The binder covers a surface of plastocyanin from Halobacteria that has two parts: an N-terminal loop and short helix, and a face of strands and loops where hydrophobic side chains lie among acidic ones.

The target sequence is: MTERSTIDRRTYLKAAGAVGVAGVLAGCADNGEEPADEPADNDGTATVLVGPDGQNIFEPEELTIDAGTTVEFIWESDTHNLALVEGPDDGWDGYDEIEDEGFEYEHTFEVEGTYEYVCEPHEAQGMFGTIIVQ

The starting binder is a nanobody, numbered sequentially and not by an antibody scheme: EVQLVESGGGLVQPGGSLRLSCAASGGTFRFIGSGWFRQAPGKEREFVAAIRKFDGDTAYADSVKGRFTISADNSKNTAYLQMNSLKPEDTAVYYCAKFRFRDRYDWGQGTLVTVSS

Computed backbone of the complex, before any changes:
Amino acid sequence: MTERSTIDRRTYLKAAGAVGVAGVLAGCADNGEEPADEPADNDGTATVLVGPDGQNIFEPEELTIDAGTTVEFIWESDTHNLALVEGPDDGWDGYDEIEDEGFEYEHTFEVEGTYEYVCEPHEAQGMFGTIIVQ
Amino acid sequence: EVQLVESGGGLVQPGGSLRLSCAASGGTFRFIGSGWFRQAPGKEREFVAAIRKFDGDTAYADSVKGRFTISADNSKNTAYLQMNSLKPEDTAVYYCAKFRFRDRYDWGQGTLVTVSS
């Protein structure tokens, strides 16, 4: 089934708005309050949920880990991928294939830096993630 | 460092056609879409067209719909804007943009399109 998918003009207008147009959808920027209640275990493993509760998000949206940490990405809904947009030049490009609920993928991050990735099918819905390796 | 270079602008008569190109050079990066924006003298930059890399889905400003076509050759990191049935109101500097992450864009230097008798 071919979805009728429309590039969100507000995304591109927001880019033009950085030059002079007030962003009417600025509410999608950093509004997520992450509870920072408990320190994570430092067992060398962390988890990112892909599409939890059917939402088009990575949870957590931003994850900070030490070099050598393995991140497990767990698909909790359908039709997602994990495409690297920008990051250290370490040969990792994310996971470009579209997968459905129940799929699991893991990667061990050895190189310090910031990895910015996106779910390409849901880019217009704001499905972005960031992993900071320190 | 990535640089975006627009080409194909110029002077054209009303009703004519032009094809703009936007080639990326330098650096290696992934982008999630390409777009064209334009700015007429004394006006704010406005959206013209965009294309999503993943599925090739497109969007157009109402003023150009049916006359302009955006396309991309992702193997060459190049976006194109085919402009047909040009009108004097299309006169502007046309900027290409590559959408990288969330609200970050790389911008070209612009190419002037003048539609005049």

All structures and binding changes here come from computational prediction, not measurement. At the start, the binder's framework rests against the helix, CDR1 lies on the strand face, and CDR2 and CDR3 each reach both parts. Every round mutates the baseline, the best design so far.

Round 1 makes A59L+Y105W, which probably leaves the binder holding the target far more tightly, as modeled. Binder Leu59, in CDR2, keeps the alanine's contact with target Ile7 and also reaches Arg9. In CDR3, Trp105 gives up the tyrosine's hydrogen bonds to the helix backbone and lies against target Thr11, Tyr12 and Ala15. Binder Arg45 and Arg52 gain hydrogen bonds to target Ala15 and Thr6, respectively. A broader ring may suit the helix, though neither mutation is tested alone. Both enter the baseline.

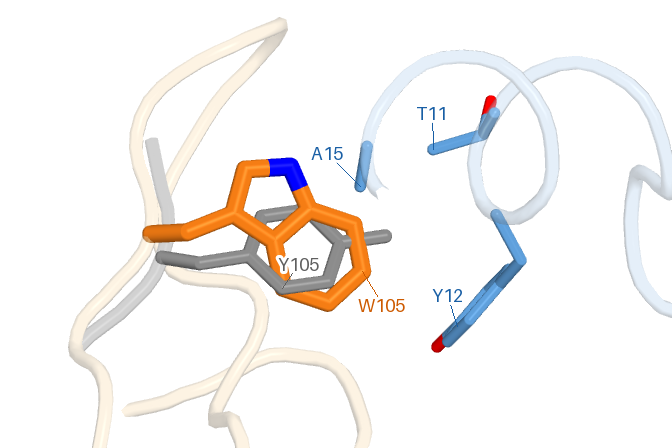
Y105W beside target Thr11, Tyr12 and Ala15, with the old side chain gray, the new one orange and target residues blue. Each close-up shows one of several predicted models, with close polar atoms joined by dashes; only those that persist from model to model count as bonds in the text.

When F54L+F101L is modeled in round 2, the complex is greatly destabilized. Binder Phe54 had covered target Ile98, Glu120 and Pro121, while Phe101 lay on target Val85, Glu116, Tyr117 and Phe128. Leucine is still hydrophobic but lacks a flat face. The variant cannot be placed reliably, so either change could be responsible, and the baseline stands.

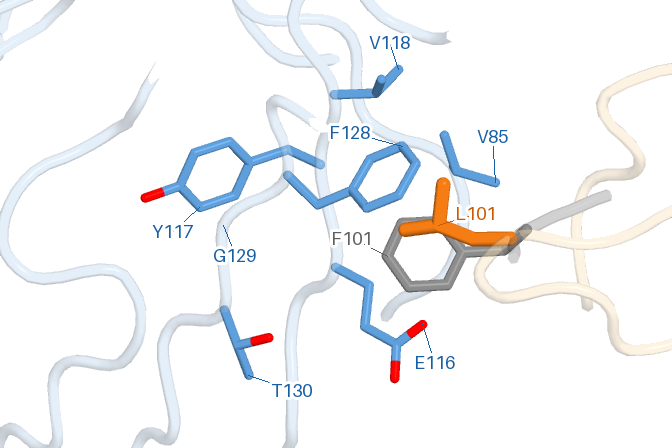
F101L with target Val85, Glu116, Tyr117 and Phe128.

In round 3, F54Y+F101G is predicted to strengthen binding. Binder Tyr54 keeps a ring on the same patch, while Gly101 leaves the strands and only grazes target Glu123. Binder Ile32 gains target Glu120, Phe99 meets target Glu123, and Asp103 pairs with target Lys14, although Ile32 loses target Phe128 and Arg52 its salt bridge to target Glu123. The ring at 101 is evidently dispensable here, which hints that the one at 54 mattered in round 2. Both mutations are kept.

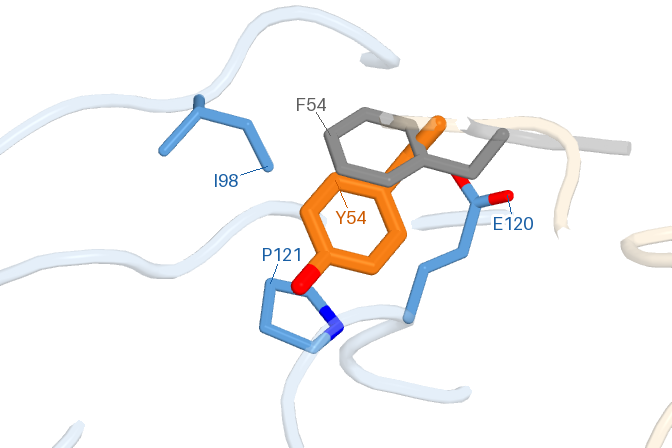
F54Y with target Ile98, Glu120 and Pro121.

Round 4, K53R+D57N — predicted call: far worse. Binder Lys53 had only brushed target Asp96 and Glu120, whereas Asp57 hydrogen-bonded to the side chain and backbone of target Thr6. Asparagine drops the charge and swaps an acceptor for a donor, which may upset that arrangement, but no dependable pose confirms it. Neither is retained.

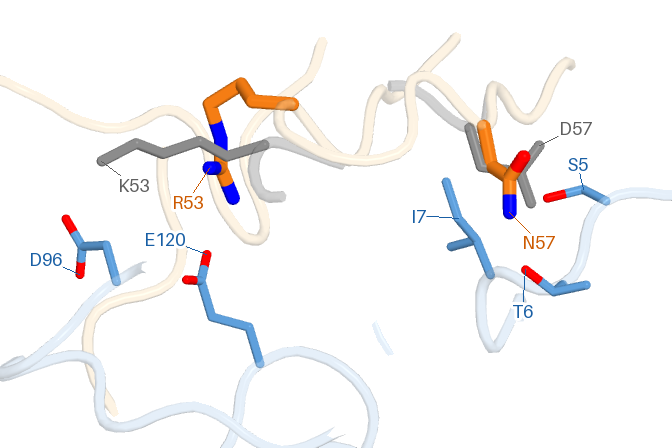
D57N and K53R laid onto the baseline pose, with target Ser5, Thr6, Ile7, Asp96 and Glu120.

If we introduce R30A+I32K+G101K in round 5, we can expect much looser binding. Binder Arg30 had lain along target Leu84 and Val85, bonded to the backbone of Gly87 and Pro88, and paired with Asp93; alanine has neither the reach nor the charge. Lysines replace binder Ile32, which rested on target Glu120 and Glu123, and the barely engaged Gly101. Despite those nearby acids, no clear binding mode emerges, and the set is dropped.

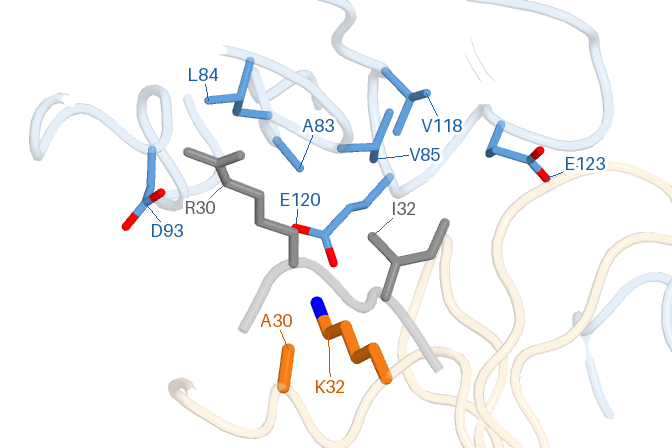
R30A and I32K laid onto the baseline pose, with target Leu84, Val85, Asp93, Glu120 and Glu123.

Round 6 makes I51T+R102N, which by the prediction probably leaves the binder far less tightly bound. Binder Ile51 was marginal to target Ile7 and Tyr12, and Arg102 lay against target Phe128. Asparagine may be too short for that contact, or threonine may disturb the support beneath CDR2. With the pose uncertain, both remain guesses, and the baseline is unchanged.

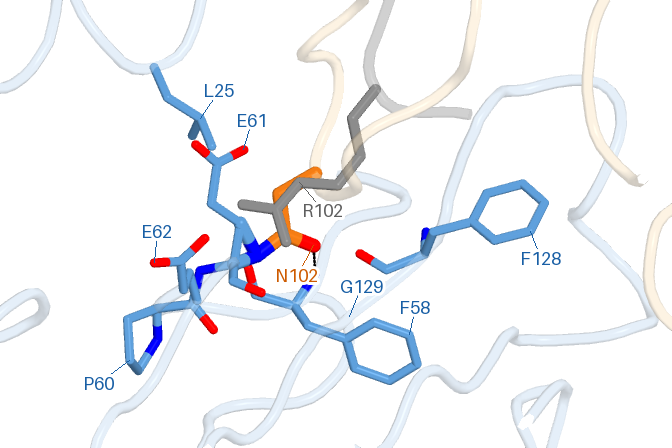
R102N with target Phe58, Pro60, Glu61 and Phe128.

When D57F+W105V is modeled in round 7, the complex is destabilized and the binder sits differently. Its Phe57 cannot make the aspartate's hydrogen bonds to target Thr6 and finds no lasting partner. Its Val105 touches target Ile7 instead of the helix that tryptophan covered. Losing both holds on the N-terminal segment plausibly explains the move. Neither mutation is kept.

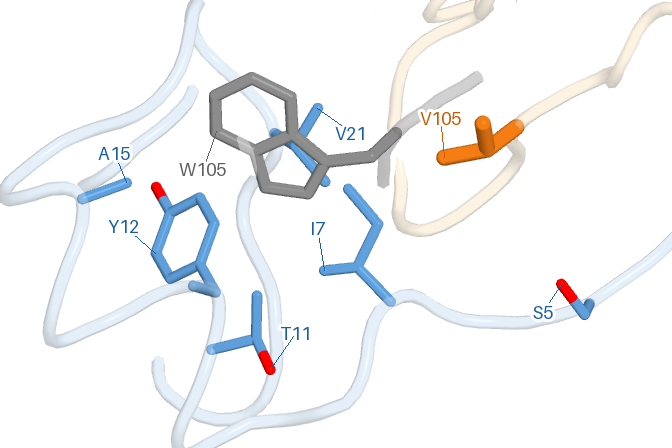
W105V with target Ile7, Thr11, Tyr12 and Ala15.

In round 8, Y54H+F99E is predicted to weaken binding sharply. Histidine offers a smaller, more polar ring to target Ile98 and Pro121. Binder Phe99 had touched target Thr11 and Glu123, so glutamate there could set acid against acid. No trustworthy pose is available to check this, and the pair is discarded.

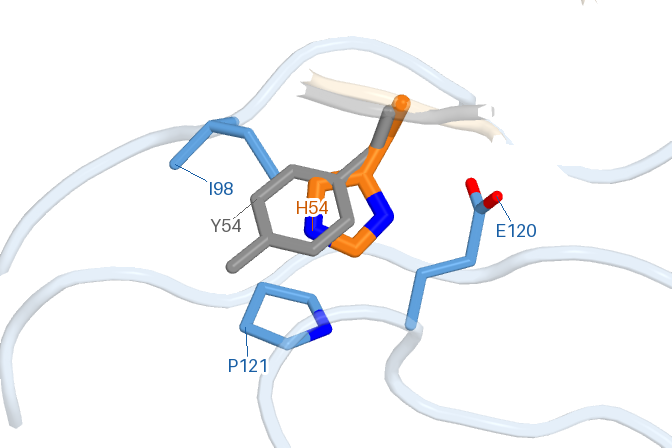
Y54H laid onto the baseline pose, with target Ile98, Glu120 and Pro121.

Round 9, Y54L+T58L+R102L — computed call: far worse. The binder loses its ring over target Pro121 and its arginine against target Phe128, and has no reliable placement. Its Thr58 had bonded to target Ser5 through the backbone, which leucine could in principle still do. Suspicion therefore leans toward positions 54 and 102, echoing rounds 2 and 6. The baseline stays.

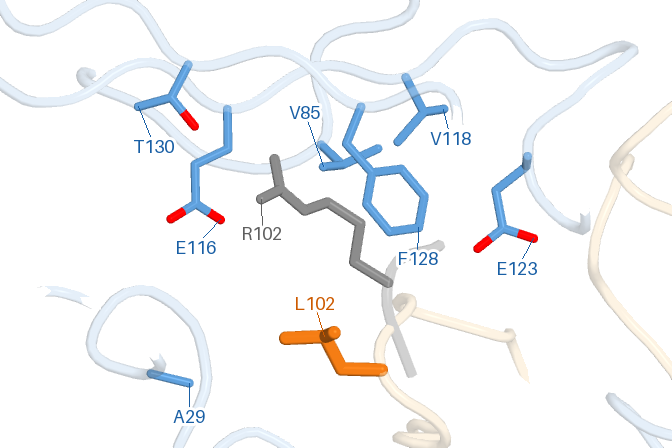
R102L laid onto the baseline pose, with target Glu116, Val118, Glu123 and Phe128.

If we introduce F29M+A50L+L59A in round 10, we can expect tighter binding. Binder Leu50 reaches target Ile7, where the alanine had touched Tyr12. The restored Ala59 keeps target Ile7 and meets Tyr12, giving up Ser5 and Arg9. Moving the bulk from 59 to 50 may fit this segment better. Binder position 29 has no steady contact before or after, though neighboring Arg30 gains a bond to the backbone of target Trp92. Binder Phe37 and Trp105 lose touch with target Tyr12. All three mutations join the baseline.

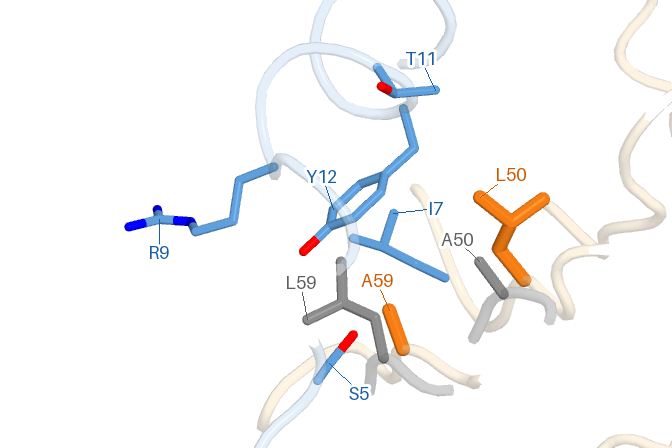
L59A and A50L with target Ser5, Ile7, Arg9 and Tyr12.

Round 11 makes D57N+R100N, which probably loosens the binder's modeled grip. Its Asn57 loses the hydrogen bonds to target Thr6, and Asn100 trades a salt bridge with target Glu86 for a glancing contact with Val85. The pose shifts, pulling binder Leu50 off target Ile7 and costing framework contacts on the helix. Either lost charge could matter, and neither mutation goes forward.

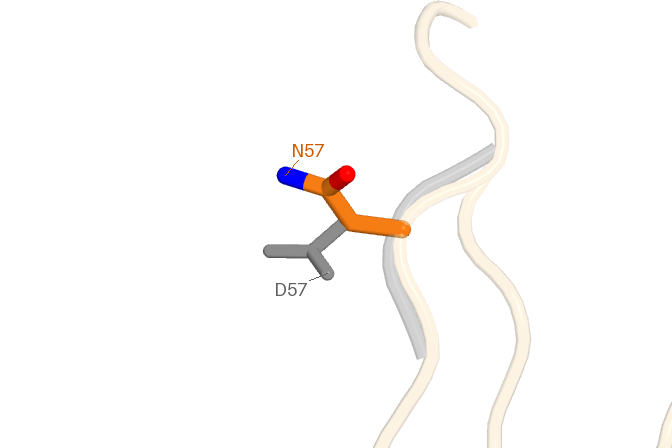
D57N with the old binder laid onto the new pose and no target residue near enough to draw.

When G101H+R102Y is modeled in round 12, the complex is severely destabilized. In the current baseline, binder Arg102 pairs with target Glu116 and lies across Val118 and Phe128. Tyrosine cannot supply the charge, and histidine at 101 may restrict a loop shape that glycine allows. The variant has no convincing pose and is set aside.

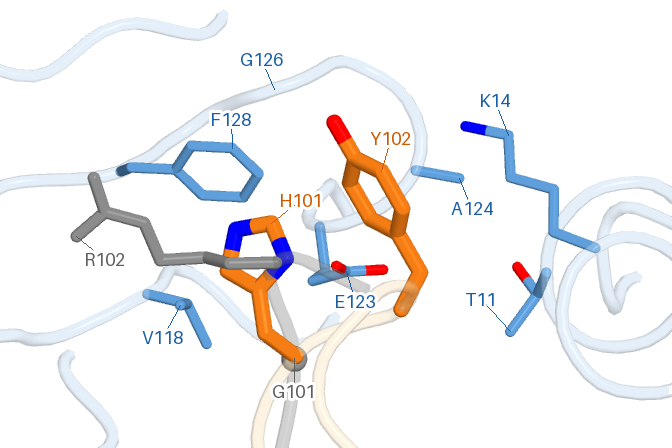
R102Y and G101H laid onto the baseline pose, with target Val118, Glu123 and Phe128.

In round 13, Y54W+D57Y is predicted to weaken binding. Binder Trp54 keeps the tyrosine's patch and adds target Thr79, but Tyr57 loses target Thr6. As the pose shifts, binder Lys53 gains a salt bridge to target Glu120, while Arg30 lets go of target Val85, Gly87 and Pro88. The added contacts apparently do not repay the lost hydrogen bonds, and the baseline holds.

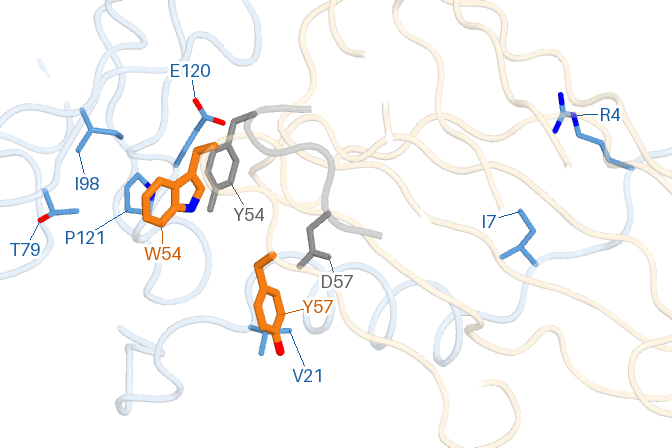
Y54W and D57Y with target Ile7, Thr79, Ile98, Glu120 and Pro121.

Round 14, Y54H+D103R — predicted call: far worse. Binder His54 still touches target Glu120 and Pro121 but misses Ile98. Arg103 loses the aspartate's salt bridge to target Lys14 and finds no stable partner, perhaps repelled by this basic stretch. The binder shifts, and its Phe37 and Arg45 lose contacts with the helix. Neither mutation is adopted.

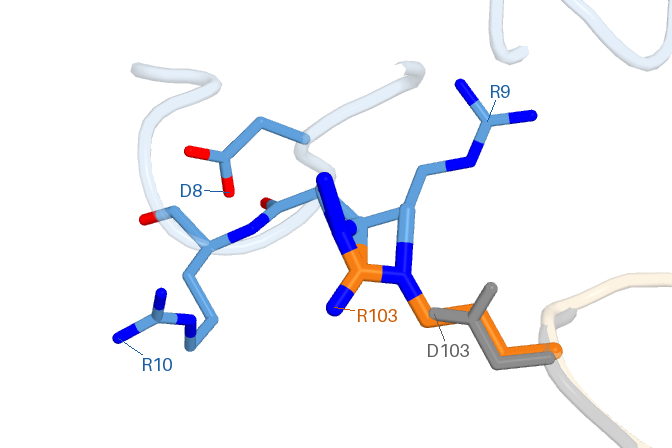
D103R with the old binder laid onto the new pose, showing target Asp8, Arg9 and Arg10.

If we introduce I32K+D57T+F99G in round 15, we can expect far looser binding. Binder Ile32 had covered target Val118, Glu120 and Glu123, Asp57 held target Thr6, and Phe99 spanned target Thr11 and Glu123. Both parts of the site probably suffer, but without a credible pose the blame cannot be divided. The set is not kept.

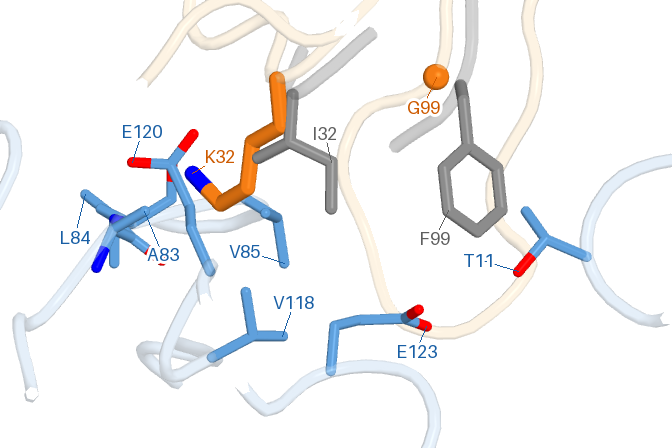
I32K and F99G laid onto the baseline pose, with target Thr11, Val118, Glu120 and Glu123.

The best design is the round 10 baseline, F29M+A50L+F54Y+F101G+Y105W relative to the start. It has a confidently modeled interface and is predicted to bind far better than the starting nanobody.

Its sequence is: EVQLVESGGGLVQPGGSLRLSCAASGGTMRFIGSGWFRQAPGKEREFVALIRKYDGDTAYADSVKGRFTISADNSKNTAYLQMNSLKPEDTAVYYCAKFRGRDRWDWGQGTLVTVSS

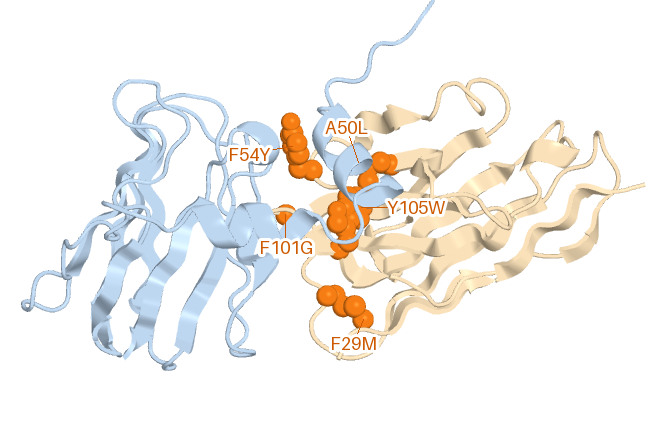
The whole final complex, with the target pale blue, the binder pale orange and side chains that differ from the start as orange spheres.

On the target's N-terminal segment, the predictions favor hydrophobic cover edged with acids. That means binder Trp105 and the framework aromatics Phe37, Phe47 and Trp107 on the helix, Leu50 with a small Ala59 at target Ile7, and aspartates at 57 and 103 for target Thr6 and Lys14. On the acidic face, they favor binder arginines at 30, 100, 102 and 104 for target Asp93, Glu86 and Glu116. Between these sit nonpolar side chains at binder 32 and 99 and a tyrosine at 54 over target Ile98 and Pro121, while glycine suffices at 101.

Mutations always come in groups here, so each preference is an inference. The predictions disfavor every variant that replaces binder Asp57 or Arg102, puts leucine or histidine at 54, or places a charge at 32 or 99. On thinner evidence, they also argue against removing Arg30 or Arg100, reversing the charge at 103, or shrinking 105 to valine.